Side-chain changes in a nanobody designed against an SH3 domain-containing protein

The target was an SH3 domain-containing protein, and the site lay on loops that mix hydrophobic and polar side chains.

Target sequence: MRSVVWGRGAVVAALSAGALALATGSASAAAAIPVTTDFGPSVYRTAHTRDGKVGVLDLRAGDSIVADCWDRGDNINNRGNVWYHTLSERYGTSIGQELFVEGWTYGAYIDGNQAFHEGTVPEC

Starting nanobody (VHH): QLQLVESGGGLVQAGGSLRLSCTASGSTIVMGWFRQGPGKEREFVAVINTDTGNTYYVDSVKGRFTISRDNAKNTLYLQMNSLKSEDTAVYYCAAINRGNRDSFYWGKGTRVTVSS

A model of the two together, with the target as the first chain:
Amino acid sequence: MRSVVWGRGAVVAALSAGALALATGSASAAAAIPVTTDFGPSVYRTAHTRDGKVGVLDLRAGDSIVADCWDRGDNINNRGNVWYHTLSERYGTSIGQELFVEGWTYGAYIDGNQAFHEGTVPEC
Amino acid sequence: QLQLVESGGGLVQAGGSLRLSCTASGSTIVMGWFRQGPGKEREFVAVINTDTGNTYYVDSVKGRFTISRDNAKNTLYLQMNSLKSEDTAVYYCAAINRGNRDSFYWGKGTRVTVSS
């Protein structure tokens, strides 16, 4: 399972003697992605449904996720292989709280891959 | 109108255990615990989906706290073990109503104080 960007992923490697190191650019920012479909997407442990759900409540139109990148995974019902790396779930318009859950959501069932096509989040 | 009543707060020594309870007056699809420590914003602790039993915890309590529910009593529990001074907070029960998932309901809170 991939760690969230701030705590569990790879970090900048230490320098070796006699070599110059270039600083990398800033980490990608997370974005809110509205759920615009009625497929009832879930947050999964990985971008493969066989590894099970980790989301608290299945999402529906009007909900949203916070995601920081996309990657490839299962192709569900021939709707493509784009998955959003998901950091939280937000339910409806009255969400006073962001429920942290780290996992993956199937882009076609979230927003028909619109955020992917628009470049809202980068490739992981 | 969903009402949530917490109980089980108190004073406990570091390393000790405490169990919080929360009884809901109506049907829920999600229940959970949030807490607010002195001088801090309210933070997420743990939630459970009341239909599936799926749970999620903030990293700082994983392995020490266990959320569970008694379906027959419509009662949520938080078992808190290996308590630390940083767990001192007012703990709030929260729930999403089955009939209106856009409404997040809150209890009045129960105070937990962990002394060293």

All structures were generated by a model, and all effects on binding were computed from them rather than measured. Numbering runs sequentially along each chain and follows no antibody scheme.

At the start, binder Ile29, Val30 and Val47 rested on the patch formed by target Val56 and Leu57, while binder Phe34, Phe44, Tyr56 and Phe104 lined the target loop from Gln97 to Val101. Each round was compared with the baseline, the best design up to that point.

Round 1 introduced Val47Phe, just before the binder's CDR2, and ranked higher than the starting design. Valine had touched target Val56, whereas the larger ring lay against target Ile95 and Leu99. The new hydrophobic contact may have helped, although the whole pose also shifted. This design became the baseline.

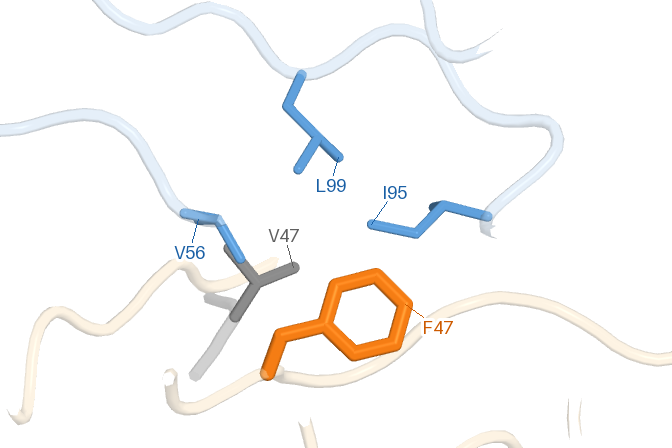
Val47Phe is shown near target Val56, Ile95 and Leu99, with the old side chain gray, the new one orange and target residues blue. Here and below, any dashes link polar atoms that lie close in one sampled model; the text counts only contacts that most of the models share.

In round 2, Asn54Asp in CDR2 was predicted to bind far worse. Asparagine had hydrogen-bonded to the backbone of target Lys53 and Gly55 and touched target Val54; with aspartate, the model found no reliable pose. Aspartate's side chain cannot donate a hydrogen bond, and its charge probably sat poorly beside backbone carbonyls.

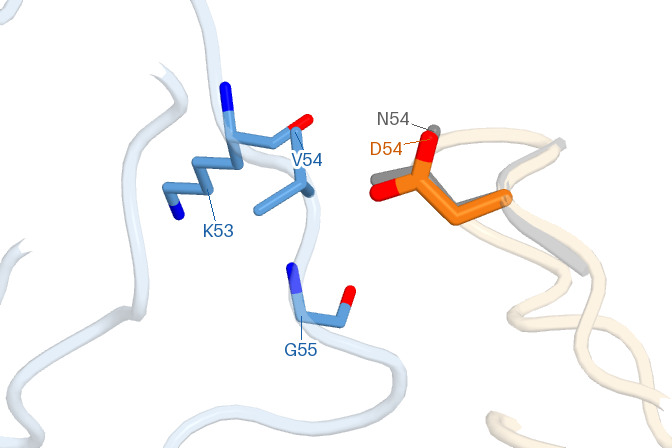
Asn54Asp is laid onto the earlier pose beside target Lys53, Val54 and Gly55.

Asn54Ser, in round 3, scored below the baseline. Serine kept none of asparagine's contacts, presumably because it was too short to reach the loop. Gains elsewhere, including a salt bridge from binder Arg101 to target Asp63, did not compensate, and asparagine stayed.

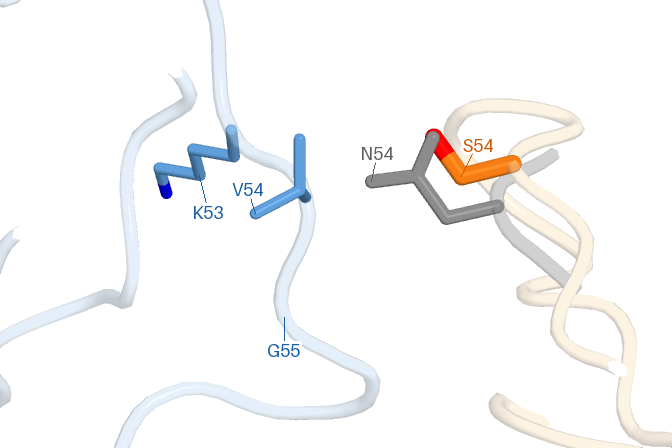
Asn54Ser is shown with target Lys53, Val54 and Gly55.

Round 4 made the CDR3 change Ile96Lys, which was far less likely to bind, by the model. Isoleucine had rested against target Ile95, and the lysine variant could not be placed with confidence. Burying a charge beside that hydrophobic side chain was probably costly.

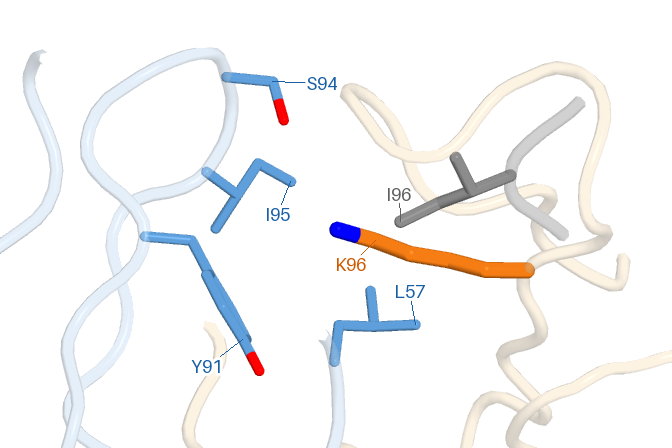
Ile96Lys appears among target Leu57, Tyr91, Ser94 and Ile95.

Round 5 paired Arg101Pro with Asp102Ser in CDR3 and ranked far lower. Arginine had touched target Leu57 and hydrogen-bonded with target Asp58 and Arg60, while aspartate had formed a salt bridge with that same Arg60. No dependable pose remained. Either the lost charge pair or proline's constraint on the backbone could have been responsible.

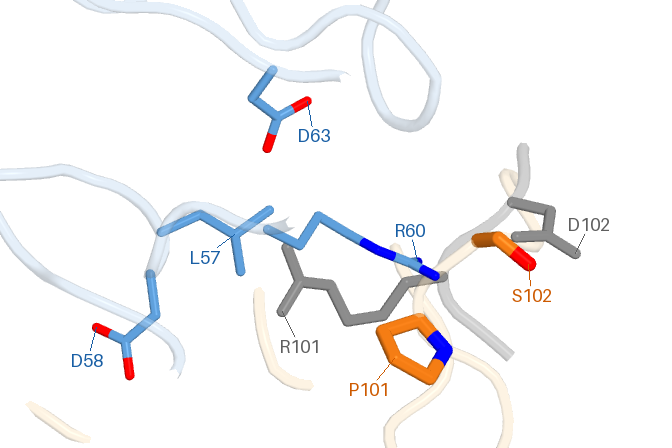
Arg101Pro and Asp102Ser are shown with target Leu57, Asp58, Arg60 and Asp63.

Tyr56His, just after CDR2, was predicted to bind worse in round 6. Tyrosine had spanned target Val56, Leu99, Phe100 and Val101 and hydrogen-bonded to the Phe100 backbone. In a shifted pose, histidine bonded to the backbone of target Val54 and touched target Gly55, Val56 and Val101. The smaller ring apparently could not hold the same stretch of loop, and tyrosine was retained.

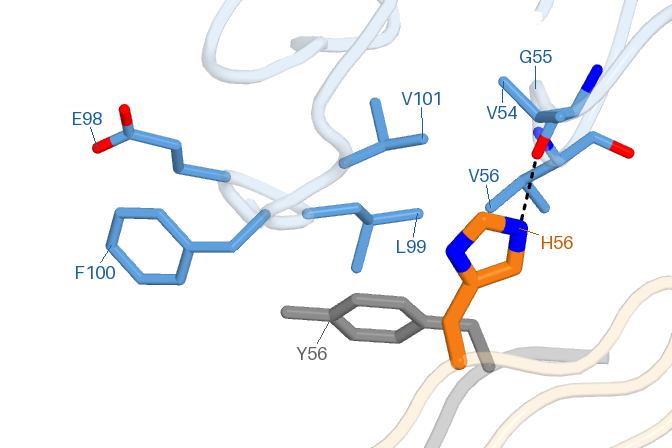
Tyr56His is shown with target Val54 to Val56 and Glu98 to Val101.

Round 7 combined Ile96Leu with Arg101Tyr and scored far above the baseline. Leucine touched target Ser94 in place of Ile95. Tyrosine gave up arginine's hydrogen bonds but lay against target Leu57, Arg60 and Ser94, and it removed a positive charge from beside Arg60. Relief of that repulsion was a plausible benefit, though neither change was tested alone. Both were carried forward.

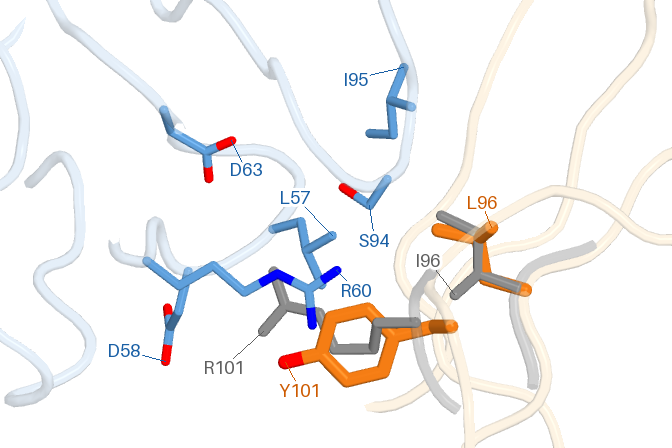
Ile96Leu and Arg101Tyr appear with target Leu57, Asp58, Arg60, Asp63, Ser94 and Ile95.

With Asn97Leu and Asn100Asp in CDR3, round 8 ranked lower. Neither position held a steady contact with the target before or after, so the contacts did not explain the result. Both asparagines stayed.

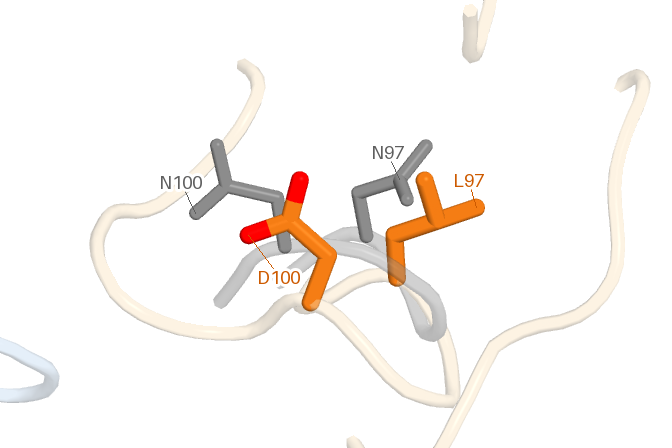
Asn97Leu and Asn100Asp are shown with no target residue close enough to draw.

Tyr56Phe and the CDR3 change Phe104Met made the round 9 design less likely to bind, by the model. Phenylalanine at 56 lost the hydrogen bond and the contacts with target Leu99 and Phe100. Methionine only grazed target Ser94, whereas the ring it replaced had rested on target Ile95. Either loss may have mattered, and neither change was kept.

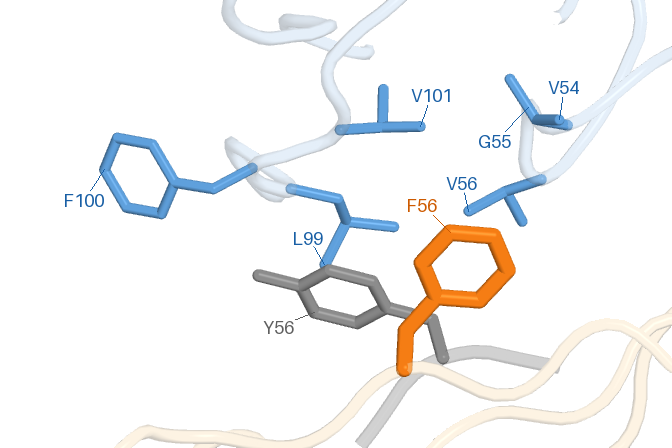
Tyr56Phe is shown with target Val54 to Val56 and Leu99 to Val101.

In round 10, Asn54Leu was predicted to bind better. Leucine exchanged asparagine's two hydrogen bonds for packing against target Lys53 and Val54, and binder Asn49 gained packing on target Val56. Together with the aspartate and serine results, this suggested that the position suited an uncharged side chain long enough to reach the loop, with hydrogen bonding optional. Leu54 entered the baseline.

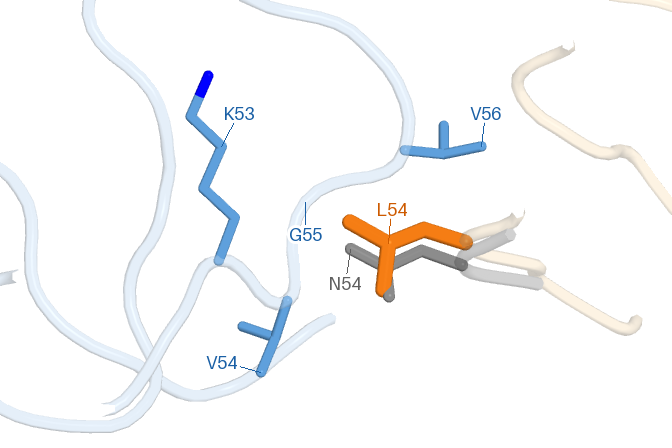
Asn54Leu appears beside target Lys53, Val54, Gly55 and Val56.

Round 11 tested Tyr56Phe alone, and it scored far below the baseline. The ring still touched target Leu99 and Phe100 and also reached Val101, but the hydrogen bond to the Phe100 backbone was gone. Because only the hydroxyl had been removed, that bond was the likely source of tyrosine's advantage.

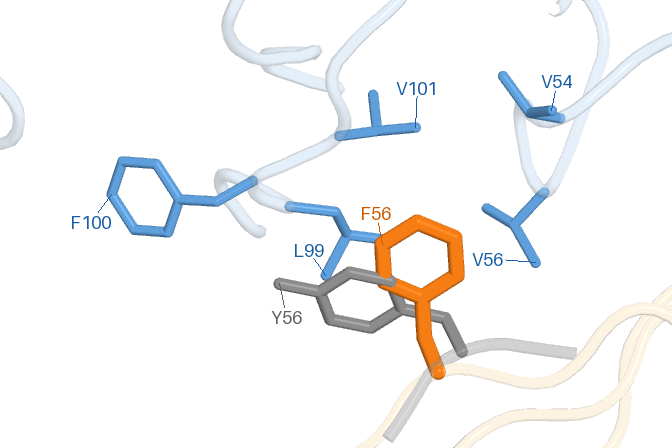
Tyr56Phe is shown with target Val54, Val56, Leu99, Phe100 and Val101.

Asn49Trp in CDR2 ranked far lower in round 12. Asparagine had both packed against target Val56 and hydrogen-bonded to its backbone, and the tryptophan variant had no trustworthy pose. The bulky indole probably could neither fit the space nor reproduce the bond.

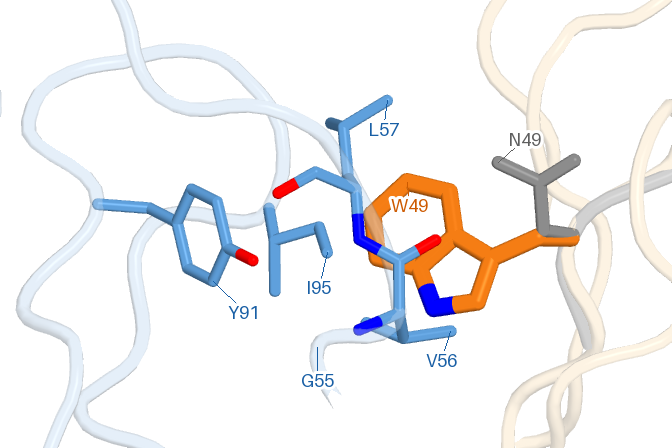
Asn49Trp is laid onto the earlier pose among target Gly55, Val56, Leu57, Tyr91 and Ile95.

Round 13 introduced Tyr101Pro, which was predicted to bind worse. Tyrosine had covered target Leu57, Arg60 and Ser94, while proline merely brushed the latter two. New contacts elsewhere with target Ile95 and Gln97 apparently did not make up for the broad aromatic face.

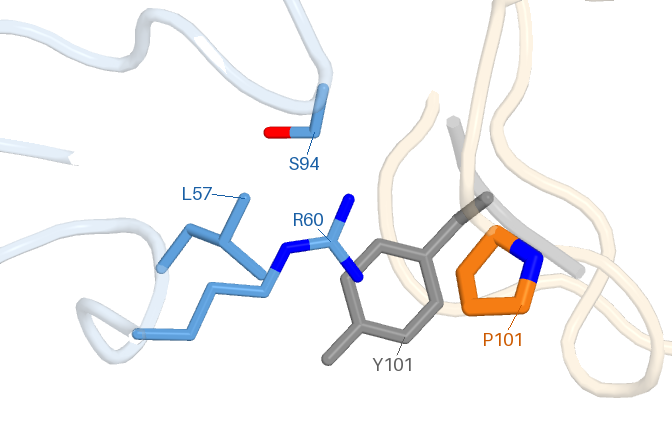
Tyr101Pro appears with target Leu57, Arg60 and Ser94.

By the model, Leu96Glu in round 14 was far less likely to bind. Glutamate traded leucine's contact with target Ser94 for a salt bridge to target Arg60. However, binder Asp102 lost its own bridge to that arginine, and binder Tyr101 came away from target Leu57 and Ser94. The new charge pair seemed only to displace an existing one, at the expense of packing.

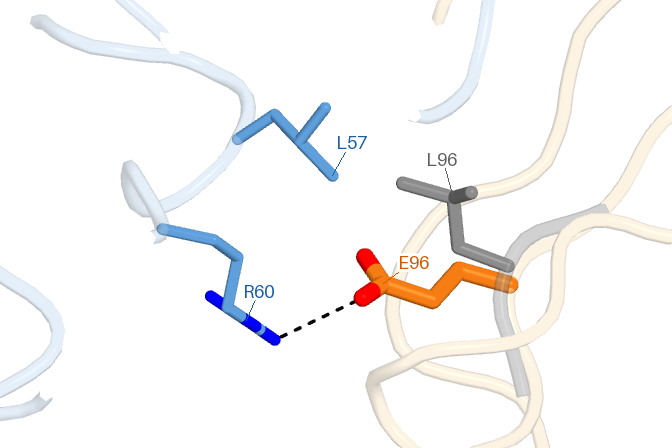
Leu96Glu is shown near target Leu57 and Arg60, with the old binder laid onto the new pose.

Round 15 joined Ile29Thr in CDR1 with the reversion Leu54Asn and scored far below the baseline. Position 29 made only glancing contact with target Leu57 in either form. Asparagine bonded to the backbone of target Lys53 but lacked leucine's packing. The direction agreed with round 10, although threonine's share of the loss could not be separated.

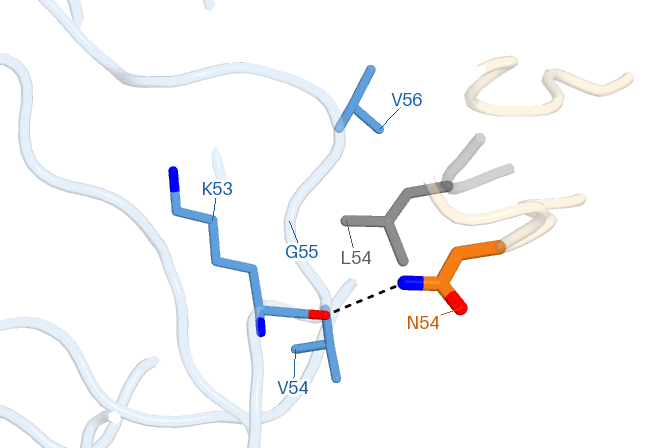
Leu54Asn appears beside target Lys53, Val54, Gly55 and Val56.

In round 16, Val30Ala in CDR1 was predicted to bind far worse. Valine had rested on target Leu57, and alanine made no lasting contact. Binder Phe47, Leu96 and Tyr101 each lost a contact too, suggesting that valine's bulk helped seat the surrounding interface. Valine stayed.

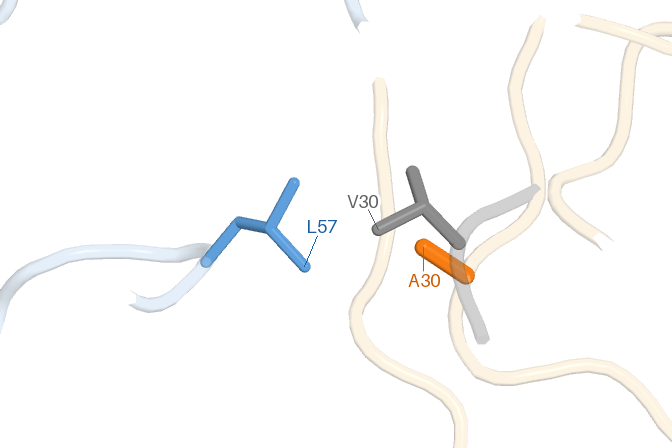
Val30Ala is shown with target Leu57.

Round 17 made the reversion Phe47Val, which ranked higher and became the baseline. Valine gave up the ring's contacts with target Ile95 and Leu99 and returned to target Val56. Meanwhile binder Val30 reached target Ile95, and binder Phe34 reached target Gln97. The contrast with round 1 suggested that the preferred size here depended on the intervening changes at binder positions 54, 96 and 101.

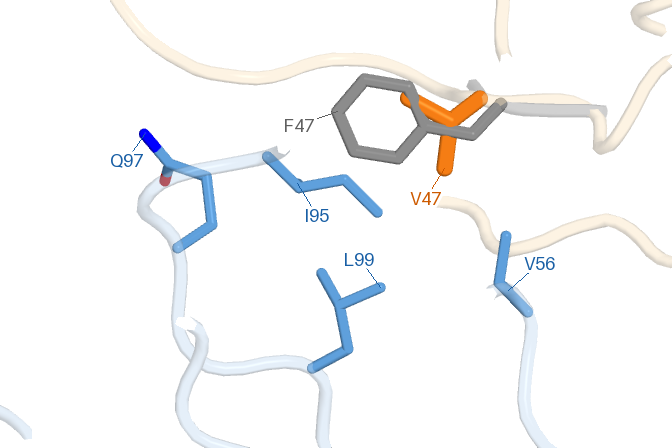
Phe47Val appears among target Val56, Ile95, Gln97 and Leu99.

Tyr56Val scored below the baseline in round 18. The new valine touched only target Val56, giving up target Leu99, Phe100 and Val101 along with the backbone hydrogen bond. Like histidine and phenylalanine, it probably fell short because it did not combine tyrosine's reach with a polar tip.

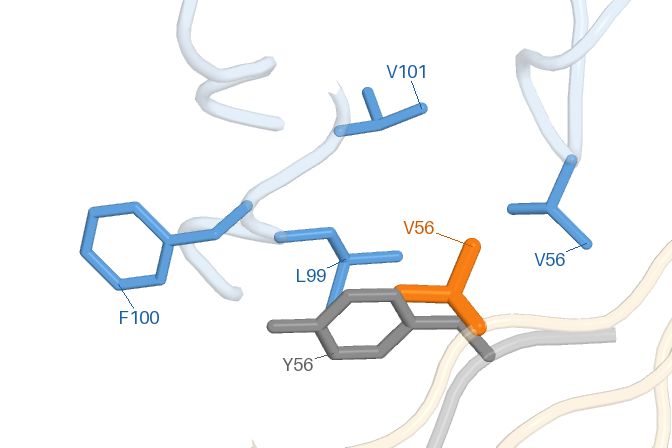
Tyr56Val is shown with target Val56, Leu99, Phe100 and Val101.

The best design overall was that of round 17, which differed from the start by Asn54Leu, Ile96Leu and Arg101Tyr. It was predicted to bind far better than the starting nanobody, and its interface was modelled with confidence.

Final sequence: QLQLVESGGGLVQAGGSLRLSCTASGSTIVMGWFRQGPGKEREFVAVINTDTGLTYYVDSVKGRFTISRDNAKNTLYLQMNSLKSEDTAVYYCAALNRGNYDSFYWGKGTRVTVSS

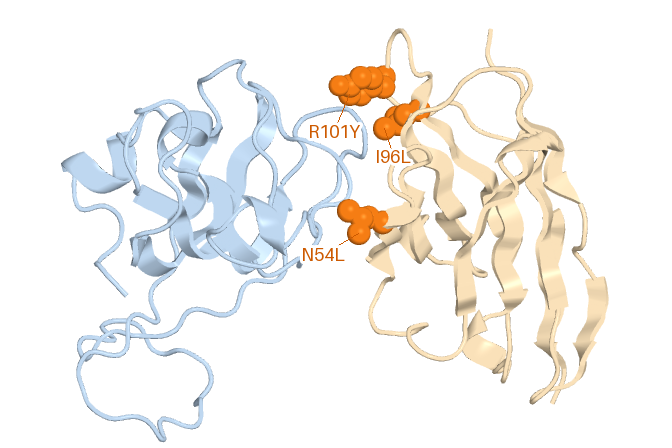
The final complex is shown with the target pale blue, the binder pale orange and the side chains that differ from the start as orange spheres.

Against this target, the predictions favored hydrophobic packing anchored by two hydrogen bonds to the target backbone, from binder Tyr56 to target Phe100 and from binder Asn49 to target Val56. Around these they favored aliphatic binder side chains: Val30 on target Leu57 and Ile95, Leu54 on target Lys53 and Val54, and, in the final setting, Val47 on target Val56. In CDR3, the preferred combination was Leu96 beside target Ser94, an uncharged aromatic Tyr101 across target Leu57 and Arg60, Asp102 paired with that arginine, and Phe104 on target Ile95, although positions 102 and 104 were changed only alongside others. On the binder, the predictions disfavored either charge at 96, an acidic or very short side chain at 54, a large ring at 49, a smaller side chain at 30, proline at 101 and every tested replacement of Tyr56.